# Substitutions in a nanobody against a COPA/B TPR domain-containing protein

The target was a COPA/B TPR domain-containing protein from Bilateria.

Target sequence: MVRNAKLVGQSIIAYLQKKGYPEVALHFVKDEKTRFSLALECGNIEIALEAAKALDDKNCWEKLGEVALLQGNHQIVEMCYQRTKNFDRLSFLYLITGNLEKLRKMMKIAEIRKDMSGHYQNALYLGDVAERVRILKNCGQSE

Starting nanobody, numbered sequentially along the chain: EVQLVESGGGLVQAGGSLRLSCVASGITINSDLMAWYRQPPGNERDWVATILDGITYEADSVKGRFTVSRDNAKNTLYLQMNSLEPEDTATYYCWDYDDLIWGQGTLVTVSS

Backbone model:
């Protein structure tokens, strides 16, 4: 059994990938960036999420979100939009999943941040006519 | 009945640090959205920082200096304030979105 850690570890990863066992190859990966990419390749979204958290890189979160969306894993999609602060898509996710409680919280955050267009968009998604009127009056478009 | 009690305020020199605590009582906190606001003497209440689902948001005036966090096991919201400046002098309030309640406030005074 060879324990030349640097070369043997990399060779095992390449060998297992070539043989179609990327899930097994994940056990030998120590570099989080490589681990993230390999986990995405084999569709192991849970390991990809762990690696994304460790890296905390916007590009990783965006790519994970794309894969999670294709898989229908709305919980991981939510996490990715939260971490990238993609408020428009996050609010839309809450709309299509029927999470009205979170949608109201997104509207409140938009109000707090003085993001007027986001505030109006969330009010539109919620069907909150009174709030949409209030927002427009602040823009001088009342009647 | 849910109550919010702030503590940790006081007098501190410019450049110093202070950590505010907001302890929620009454029931176990399940609120996802909590915030810190402050009211400078003679002025209106201004937003400071918000936490929602572990994601933090800070006002531009405190970004990089203040950090909001929470400890769900202790039902406590924190505000770590570093590099304090005299304009940070205010009464600091904790706010809970789900219960729509404010704390009583804790006074922070930053001297030159």
């Amino acid at each position: 059994m060879v324990r030349n850690a640097k070369l043997v570890g990399q060779s095992i990863i390449a060998y297992l990938q070539k043989k179609g066992y990327p899930e097994v190859a994940l056990h030998f990966v120590k570099d989080e960036k490589t681990r993230f990419s390999l986990a995405l390749e084999c569709g192991n979204i849970e390991i990809a999420l762990e690696a994304a958290k460790a890296l905390d890189d916007k590009n990783c979160w965006e790519k994970l979100g794309e894969v999670a969306l294709l898989q229908g894993n709305h919980q991981i999609v939510e996490m990715c939009y939260q971490r990238t602060k993609n408020f428009d898509r996050l609010s839309f996710l809450y709309l299509i999943t029927g999470n009205l409680e979170k949608l109201r919280k997104m509207m409140k955050i938009a109000e707090i941040r003085k993001d007027m267009s986001g505030h109006y968009q969330n009010a539109l998604y919620l069907g909150d006519v009174a709030e949409r009127v209030r927002i427009l009056k602040n823009c001088g478009q009342s009647e | 009945e849910v109550q919010l009690v702030e503590s940790g305020g006081g007098l501190v020199q410019a450049g110093g640090s202070l950590r505010l605590s907001c302890v929620a009582s009454g029931i176990t906190i399940n609120s996802d959205l909590m915030a810190w606001y402050r009211q400078p003497p003679g002025n209106e209440r201004d937003w400071v920082a918000t936490i929602l689902d572990g994601i933090t948001y800070e006002a531009d005036s405190v970004k990089g200096r203040f950090t909001v966090s929470r400890d769900n096991a202790k039902n406590t919201l924190y505000l770590q304030m570093n590099s304090l400046e005299p304009e940070d002098t205010a009464t600091y309030y904790c706010w809970d979105y789900d219960d729509l309640i404010w704390g009583q406030g804790t006074l922070v005074t930053v001297s030159s």

All structures and outcomes here are a model's predictions, plausible but untested by experiment.

## Round 1: Leu52→Tyr

Leu52→Tyr, in the nanobody's CDR2, scored about level with the starting baseline and was not kept. Leucine lay against target Lys105 and Ile109, and tyrosine also reached target Met106. Binder Asp53 lost its salt bridge to target Lys102, perhaps cancelling that gain.

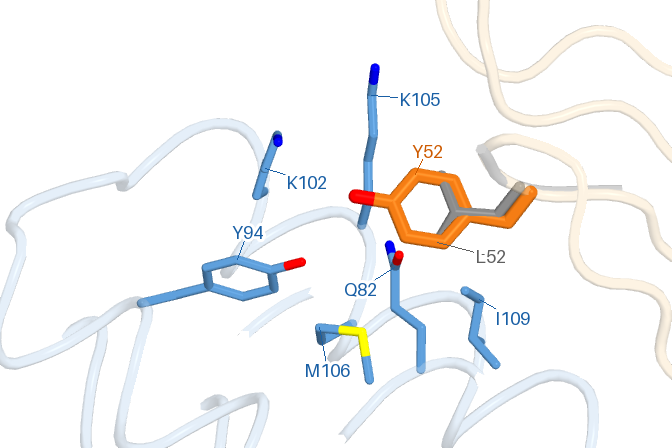
Leu52→Tyr, with the old side chain gray, the new one orange, and target residues including Lys105, Met106 and Ile109 blue. These views use one predicted model apiece and draw its polar contacts as dashes; only those that persist from model to model count as bonds in the text.

## Round 2: Asp98→Gly

Asp98→Gly in CDR3 was far inferior by the score. The aspartate had formed a salt bridge with target Lys105, and without it the nanobody could not be placed reliably. That attraction apparently outweighed any repulsion from nearby target Glu101.

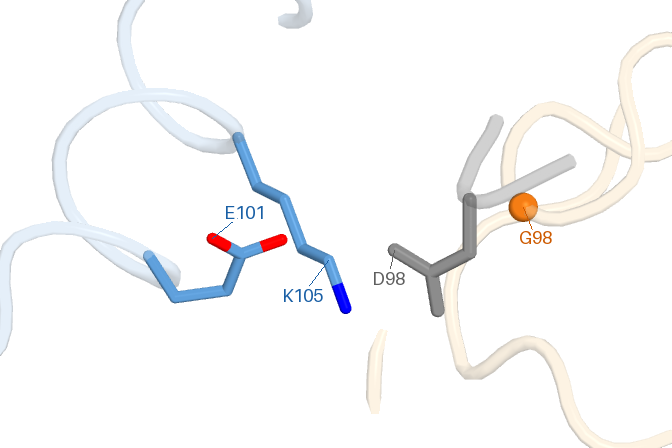
Asp98→Gly beside target Glu101 and Lys105.

## Round 3: Asn30→Ala + Leu52→Asp + Ile55→Leu + Tyr97→Asp

These substitutions across all three CDRs gave a greatly inferior design with no dependable binding mode. Binder Leu52 and Tyr97 had covered target Lys105, Lys108 and Ile109 between them. Short, charged aspartates may replace such packing poorly, but no single substitution could be blamed.

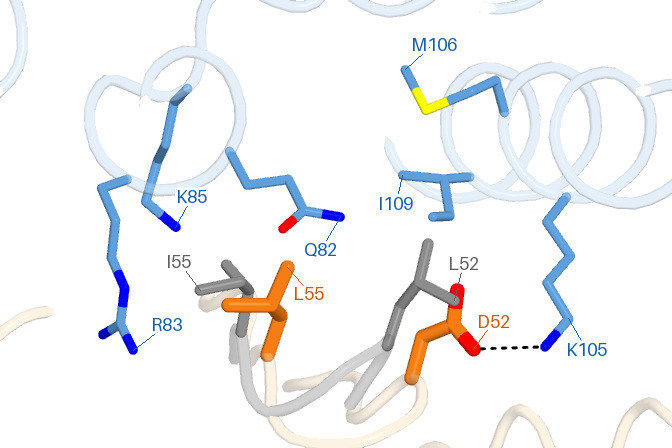
Leu52→Asp + Ile55→Leu near target Gln82, Arg83, Lys105 and Ile109.

## Round 4: Tyr97→Gly

The score rated Tyr97→Gly in CDR3 inferior. Tyrosine had rested on target Lys105 and Lys108, whereas glycine made only a backbone hydrogen bond to the latter. Binder Leu33 and Trp95 also lost packing on these lysines, whose long hydrocarbon stems probably favor a bulky partner.

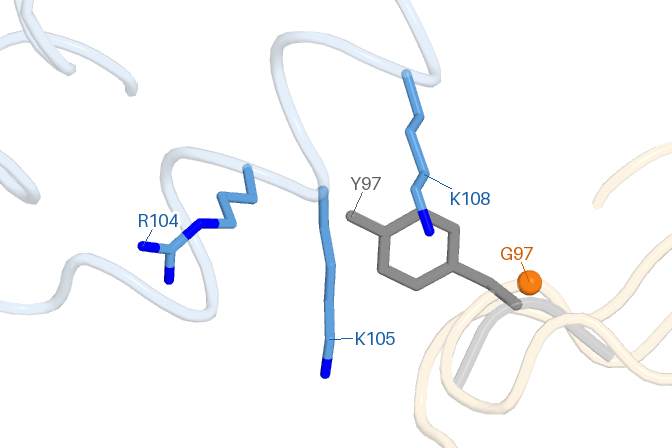
Tyr97→Gly with target Arg104, Lys105 and Lys108.

## Round 5: Leu33→Trp

Leu33→Trp in CDR1 proved far inferior to the baseline. Leucine had nestled against target Lys105, Lys108 and Ile109, while the variant had no convincing placement. The indole ring may have been too large for that space.

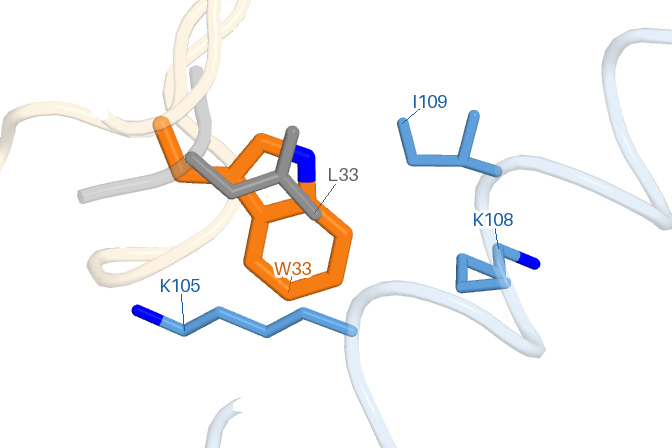
Leu33→Trp next to target Lys105, Lys108 and Ile109.

## Round 6: Asp32→Trp + Leu52→Met + Asp53→Arg + Tyr57→Val

This CDR1 and CDR2 combination was inferior by a wide margin, and its position on the target was uncertain. Both binder aspartates had paired with target Lys102, and Asp32 also with target Lys105. Removing two acids and adding arginine plausibly clashed with this positive patch, though the effects were not separated.

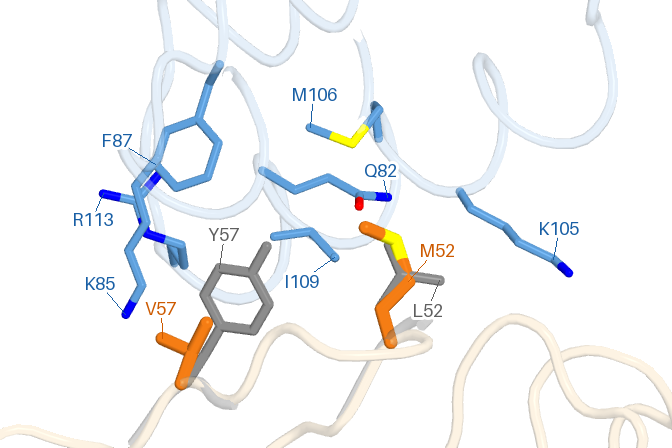
Tyr57→Val + Leu52→Met, overlaid on the baseline pose, near target Phe87, Lys105 and Ile109.

## Round 7: Leu52→Ala

Leu52→Ala made the design inferior by the score. Where leucine had spanned target Lys105 and Ile109, alanine only grazed the isoleucine, and binder Asp53 lost its hydrogen bond to target Gln82. A methyl group seemed too short here.

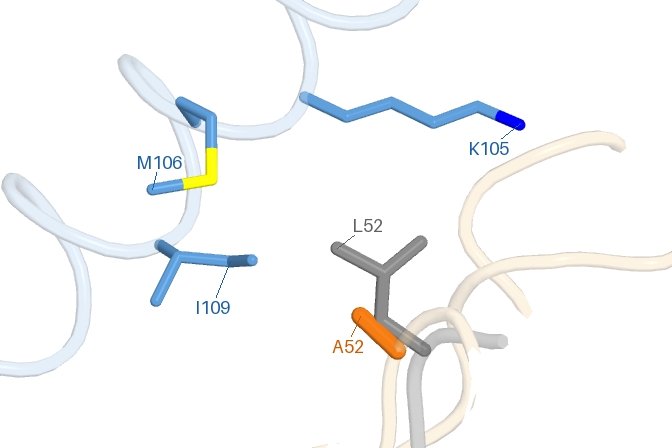
Leu52→Ala facing target Lys105, Met106 and Ile109.

## Round 8: Asp98→Tyr

With Asp98→Tyr, the design was far inferior. The acid that had paired with target Lys105 was gone, and no trustworthy complex emerged. Since tiny glycine and bulky tyrosine fared alike, charge probably mattered more than size.

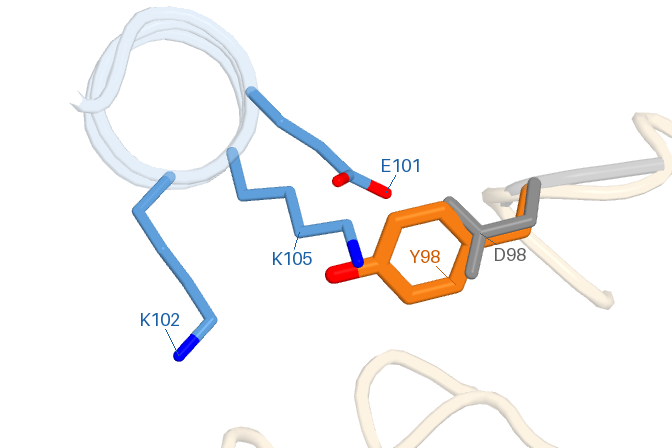
Asp98→Tyr, superimposed on the baseline pose, with target Glu101, Lys102 and Lys105.

## Round 9: Ser31→Asn

Ser31→Asn in CDR1 was superior by the score and became the baseline. Serine had no consistent target contact, but asparagine made a backbone hydrogen bond to target Lys105. Binder Asp32 gave up its packing and salt bridge with that lysine, suggesting that the loop settled differently.

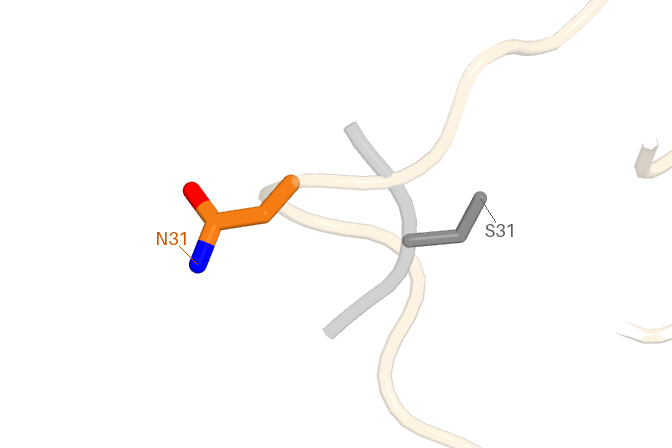
Ser31→Asn, with no target residue near enough to be drawn.

## Round 10: Ile55→Leu

Ile55→Leu in CDR2 came out superior and was carried forward. In this baseline, isoleucine touched only target Gln82; leucine added target Lys85, Phe87 and Met106. Binder Gly54 gained a backbone hydrogen bond to target Gln82, although binder Trp47 and Tyr57 lost contact with target Arg113 and Ile109, respectively. Moving the side chain's branch farther from the backbone likely suited this largely hydrophobic patch.

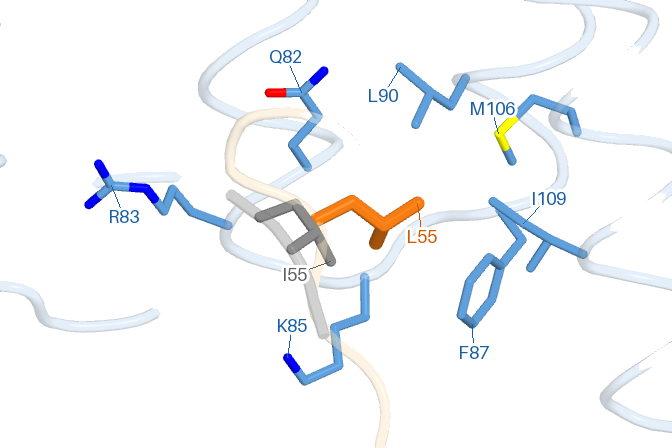
Ile55→Leu among target Gln82, Lys85, Phe87 and Met106.

## Round 11: Asn30→Ser + Gly54→Leu + Tyr57→Val + Asp99→Asn

By the score this set was superior, and all four substitutions entered the baseline. In CDR2, Leu54 kept glycine's backbone hydrogen bond to target Gln82, added one to target Arg83, and packed against both residues and target Met79. Binder Val57 retained tyrosine's contacts with target Phe87 and Arg113, while binder positions 30 and 99 had no lasting contact before or after.

Elsewhere, binder Glu58 gained a salt bridge to target Lys85, binder Tyr97 traded target Lys105 for Ile112, and binder Trp95 left target Lys108. The added packing at position 54 was a plausible contributor, but it was never tested alone.

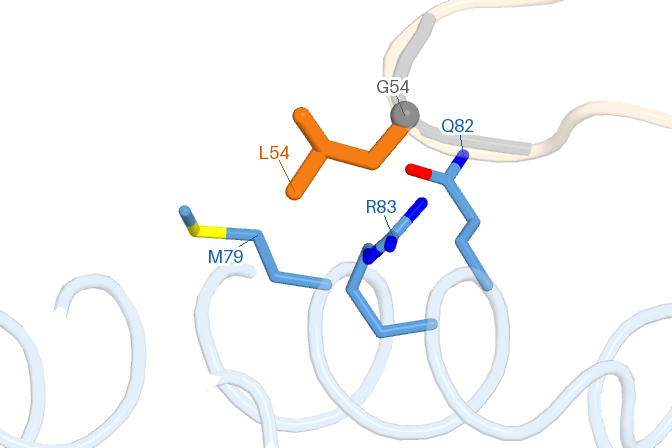
Gly54→Leu alongside target Met79, Gln82 and Arg83.

## Round 12: Leu52→Pro

Leu52→Pro was far inferior to the new baseline. Proline kept the contact with target Ile109 but not Lys105, and binder Leu54 lost its backbone hydrogen bonds and its packing on target Arg83. The rigid ring may have distorted CDR2.

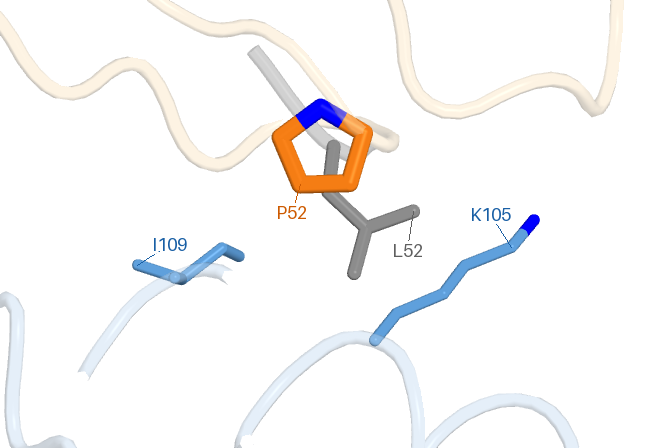
Leu52→Pro beside target Lys105 and Ile109.

## Round 13: Leu52→Gln

Leu52→Gln left the score essentially unchanged, so leucine stayed. Glutamine lost target Ile109 but still lay along target Lys105 and added a hydrogen bond to it. The polar bond may have compensated for the missing hydrophobic contact.

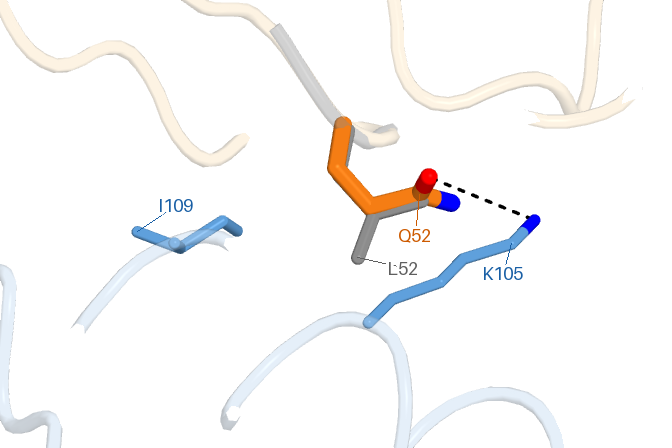
Leu52→Gln with target Lys105 and Ile109.

## Round 14: Leu33→Asn + Leu52→Tyr + Leu55→Ile + Thr56→Ser

Together, these substitutions were greatly inferior. Binder Asn33 merely brushed target Lys105, Lys108 and Ile109, where leucine had packed. Binder Tyr52 and Ser56 preserved their predecessors' contacts, and Ile55 exchanged target Lys85 for Leu90.

Binder Asp53 gained packing on target Gln82 but lost its salt bridge, binder Leu54 lost its hydrogen bond to target Arg83, and binder Val57 left target Phe87. Poorer packing at position 33 and the reversal of round 10 may both have contributed.

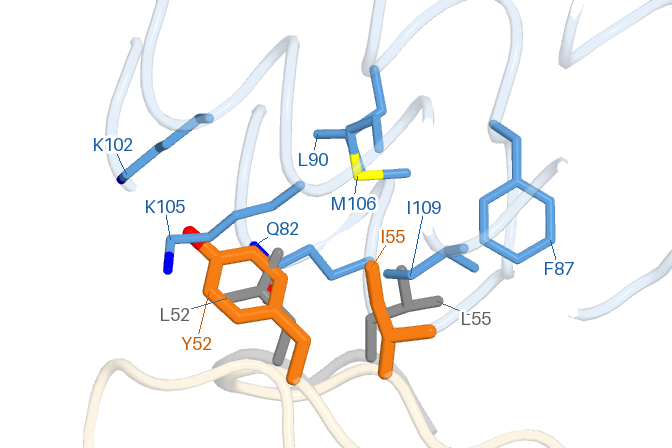
Leu55→Ile + Leu52→Tyr near target Gln82, Phe87, Leu90 and Lys105.

## Round 15: Asp53→Glu

Asp53→Glu in CDR2 roughly tied with the baseline and was not adopted. Both acids formed a hydrogen bond with target Gln82 and a salt bridge with target Lys102 while sitting near the like charge of target Glu78. The extra length seemed immaterial.

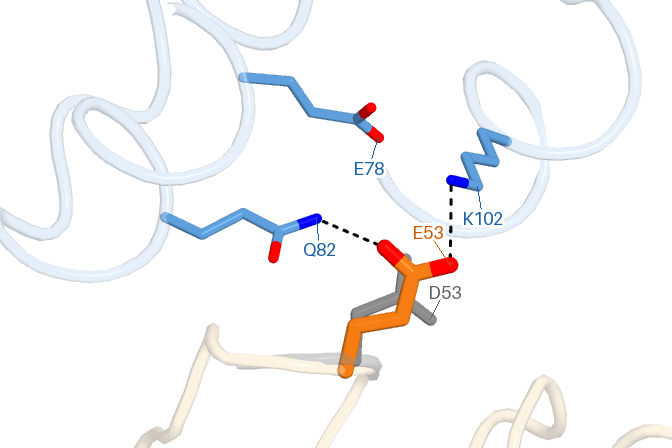
Asp53→Glu among target Glu78, Gln82 and Lys102.

## Round 16: Asp32→Pro + Leu52→Asp + Asp53→Gly + Leu55→Lys

The score placed this variant far below the baseline, and no reliable arrangement was found. Binder Asp32 had hardly touched the target, but the other changes put charges in place of two packing leucines and removed the acid facing target Lys102. Any of these, or proline's stiffness, could have been responsible.

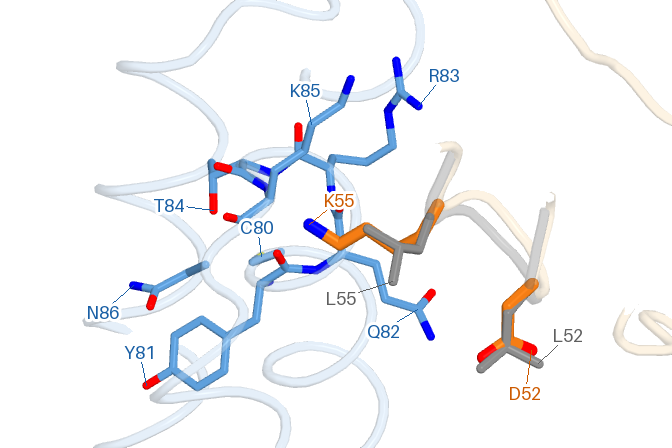
Leu55→Lys + Leu52→Asp, laid over the baseline pose, near target Gln82, Arg83 and Lys85.

## Round 17: Leu55→Thr

Leu55→Thr was inferior by the score. Threonine held target Phe87 but lost target Gln82, Lys85 and Met106. Binder Val57 gained target Ile109, while binder Leu54 lost its hydrogen bond to target Arg83. Like isoleucine, threonine branches close to the backbone, a shape that apparently fitted less well.

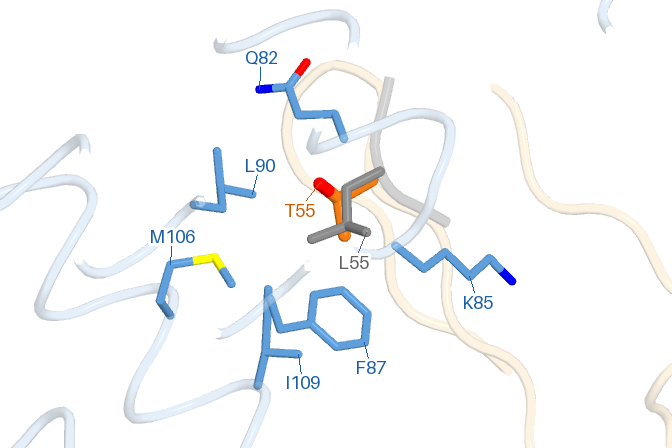
Leu55→Thr with target Gln82, Lys85, Phe87 and Met106.

## Round 18: Asp53→His + Thr56→Trp + Val57→Trp + Tyr97→Met

This CDR2 and CDR3 combination proved inferior. Binder His53 only skimmed target Gln82 and Lys102, losing aspartate's bonds. Binder Trp56 kept the backbone hydrogen bond to target Lys85, Trp57 added target Ile109, and Met97 kept tyrosine's packing while adding a backbone hydrogen bond to target Lys108.

Binder Asp98 gained a salt bridge to target Lys108, but binder Leu52, Leu54 and Leu55 each lost some packing. The CDR2 losses may have outweighed the gains, though no single cause was isolated.

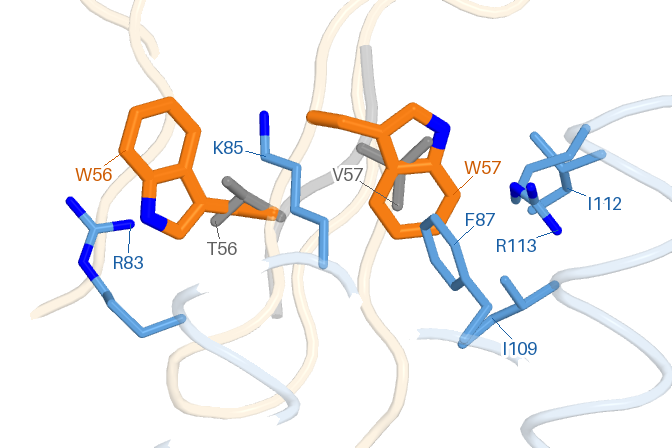
Val57→Trp + Thr56→Trp near target Lys85, Phe87, Ile109 and Arg113.

## The final design

The round 11 design was best overall, far superior to the start by the score and with a confidently predicted interface. It carried Asn30→Ser + Ser31→Asn + Gly54→Leu + Ile55→Leu + Tyr57→Val + Asp99→Asn.

Final sequence: EVQLVESGGGLVQAGGSLRLSCVASGITISNDLMAWYRQPPGNERDWVATILDLLTVEADSVKGRFTVSRDNAKNTLYLQMNSLEPEDTATYYCWDYDNLIWGQGTLVTVSS

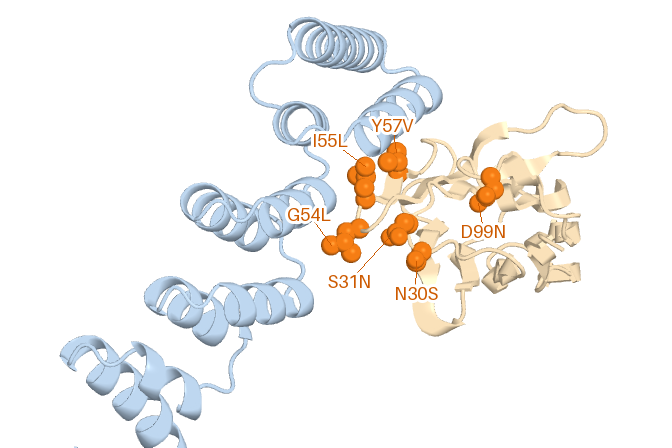
The final complex, with the target pale blue, the binder pale orange, and side chains that differ from the start as orange spheres.

## What this target wants from a binder

The predictions favored hydrophobic packing on the target's helices, flanked by acids that meet its lysines. CDR2 carried much of the interface. Leucine was preferred to isoleucine or threonine at binder position 55, against target Phe87 and Met106, while binder Leu54 covered target Met79, Gln82 and Arg83. Binder position 52 seemed to need enough reach to contact target Lys105, which leucine, tyrosine and glutamine all provided.

Around this core, the predictions favored binder Asn31 and Asp98 at target Lys105, either acid at binder position 53 for target Lys102, and binder Leu33 and Tyr97 along the target's Lys105 to Ile112 stretch.

They argued against losing the acid at binder position 98, and against glycine at 97, tryptophan at 33, and alanine or proline at 52. Charges in place of packing residues were also disfavored, although that evidence came only from combined substitutions.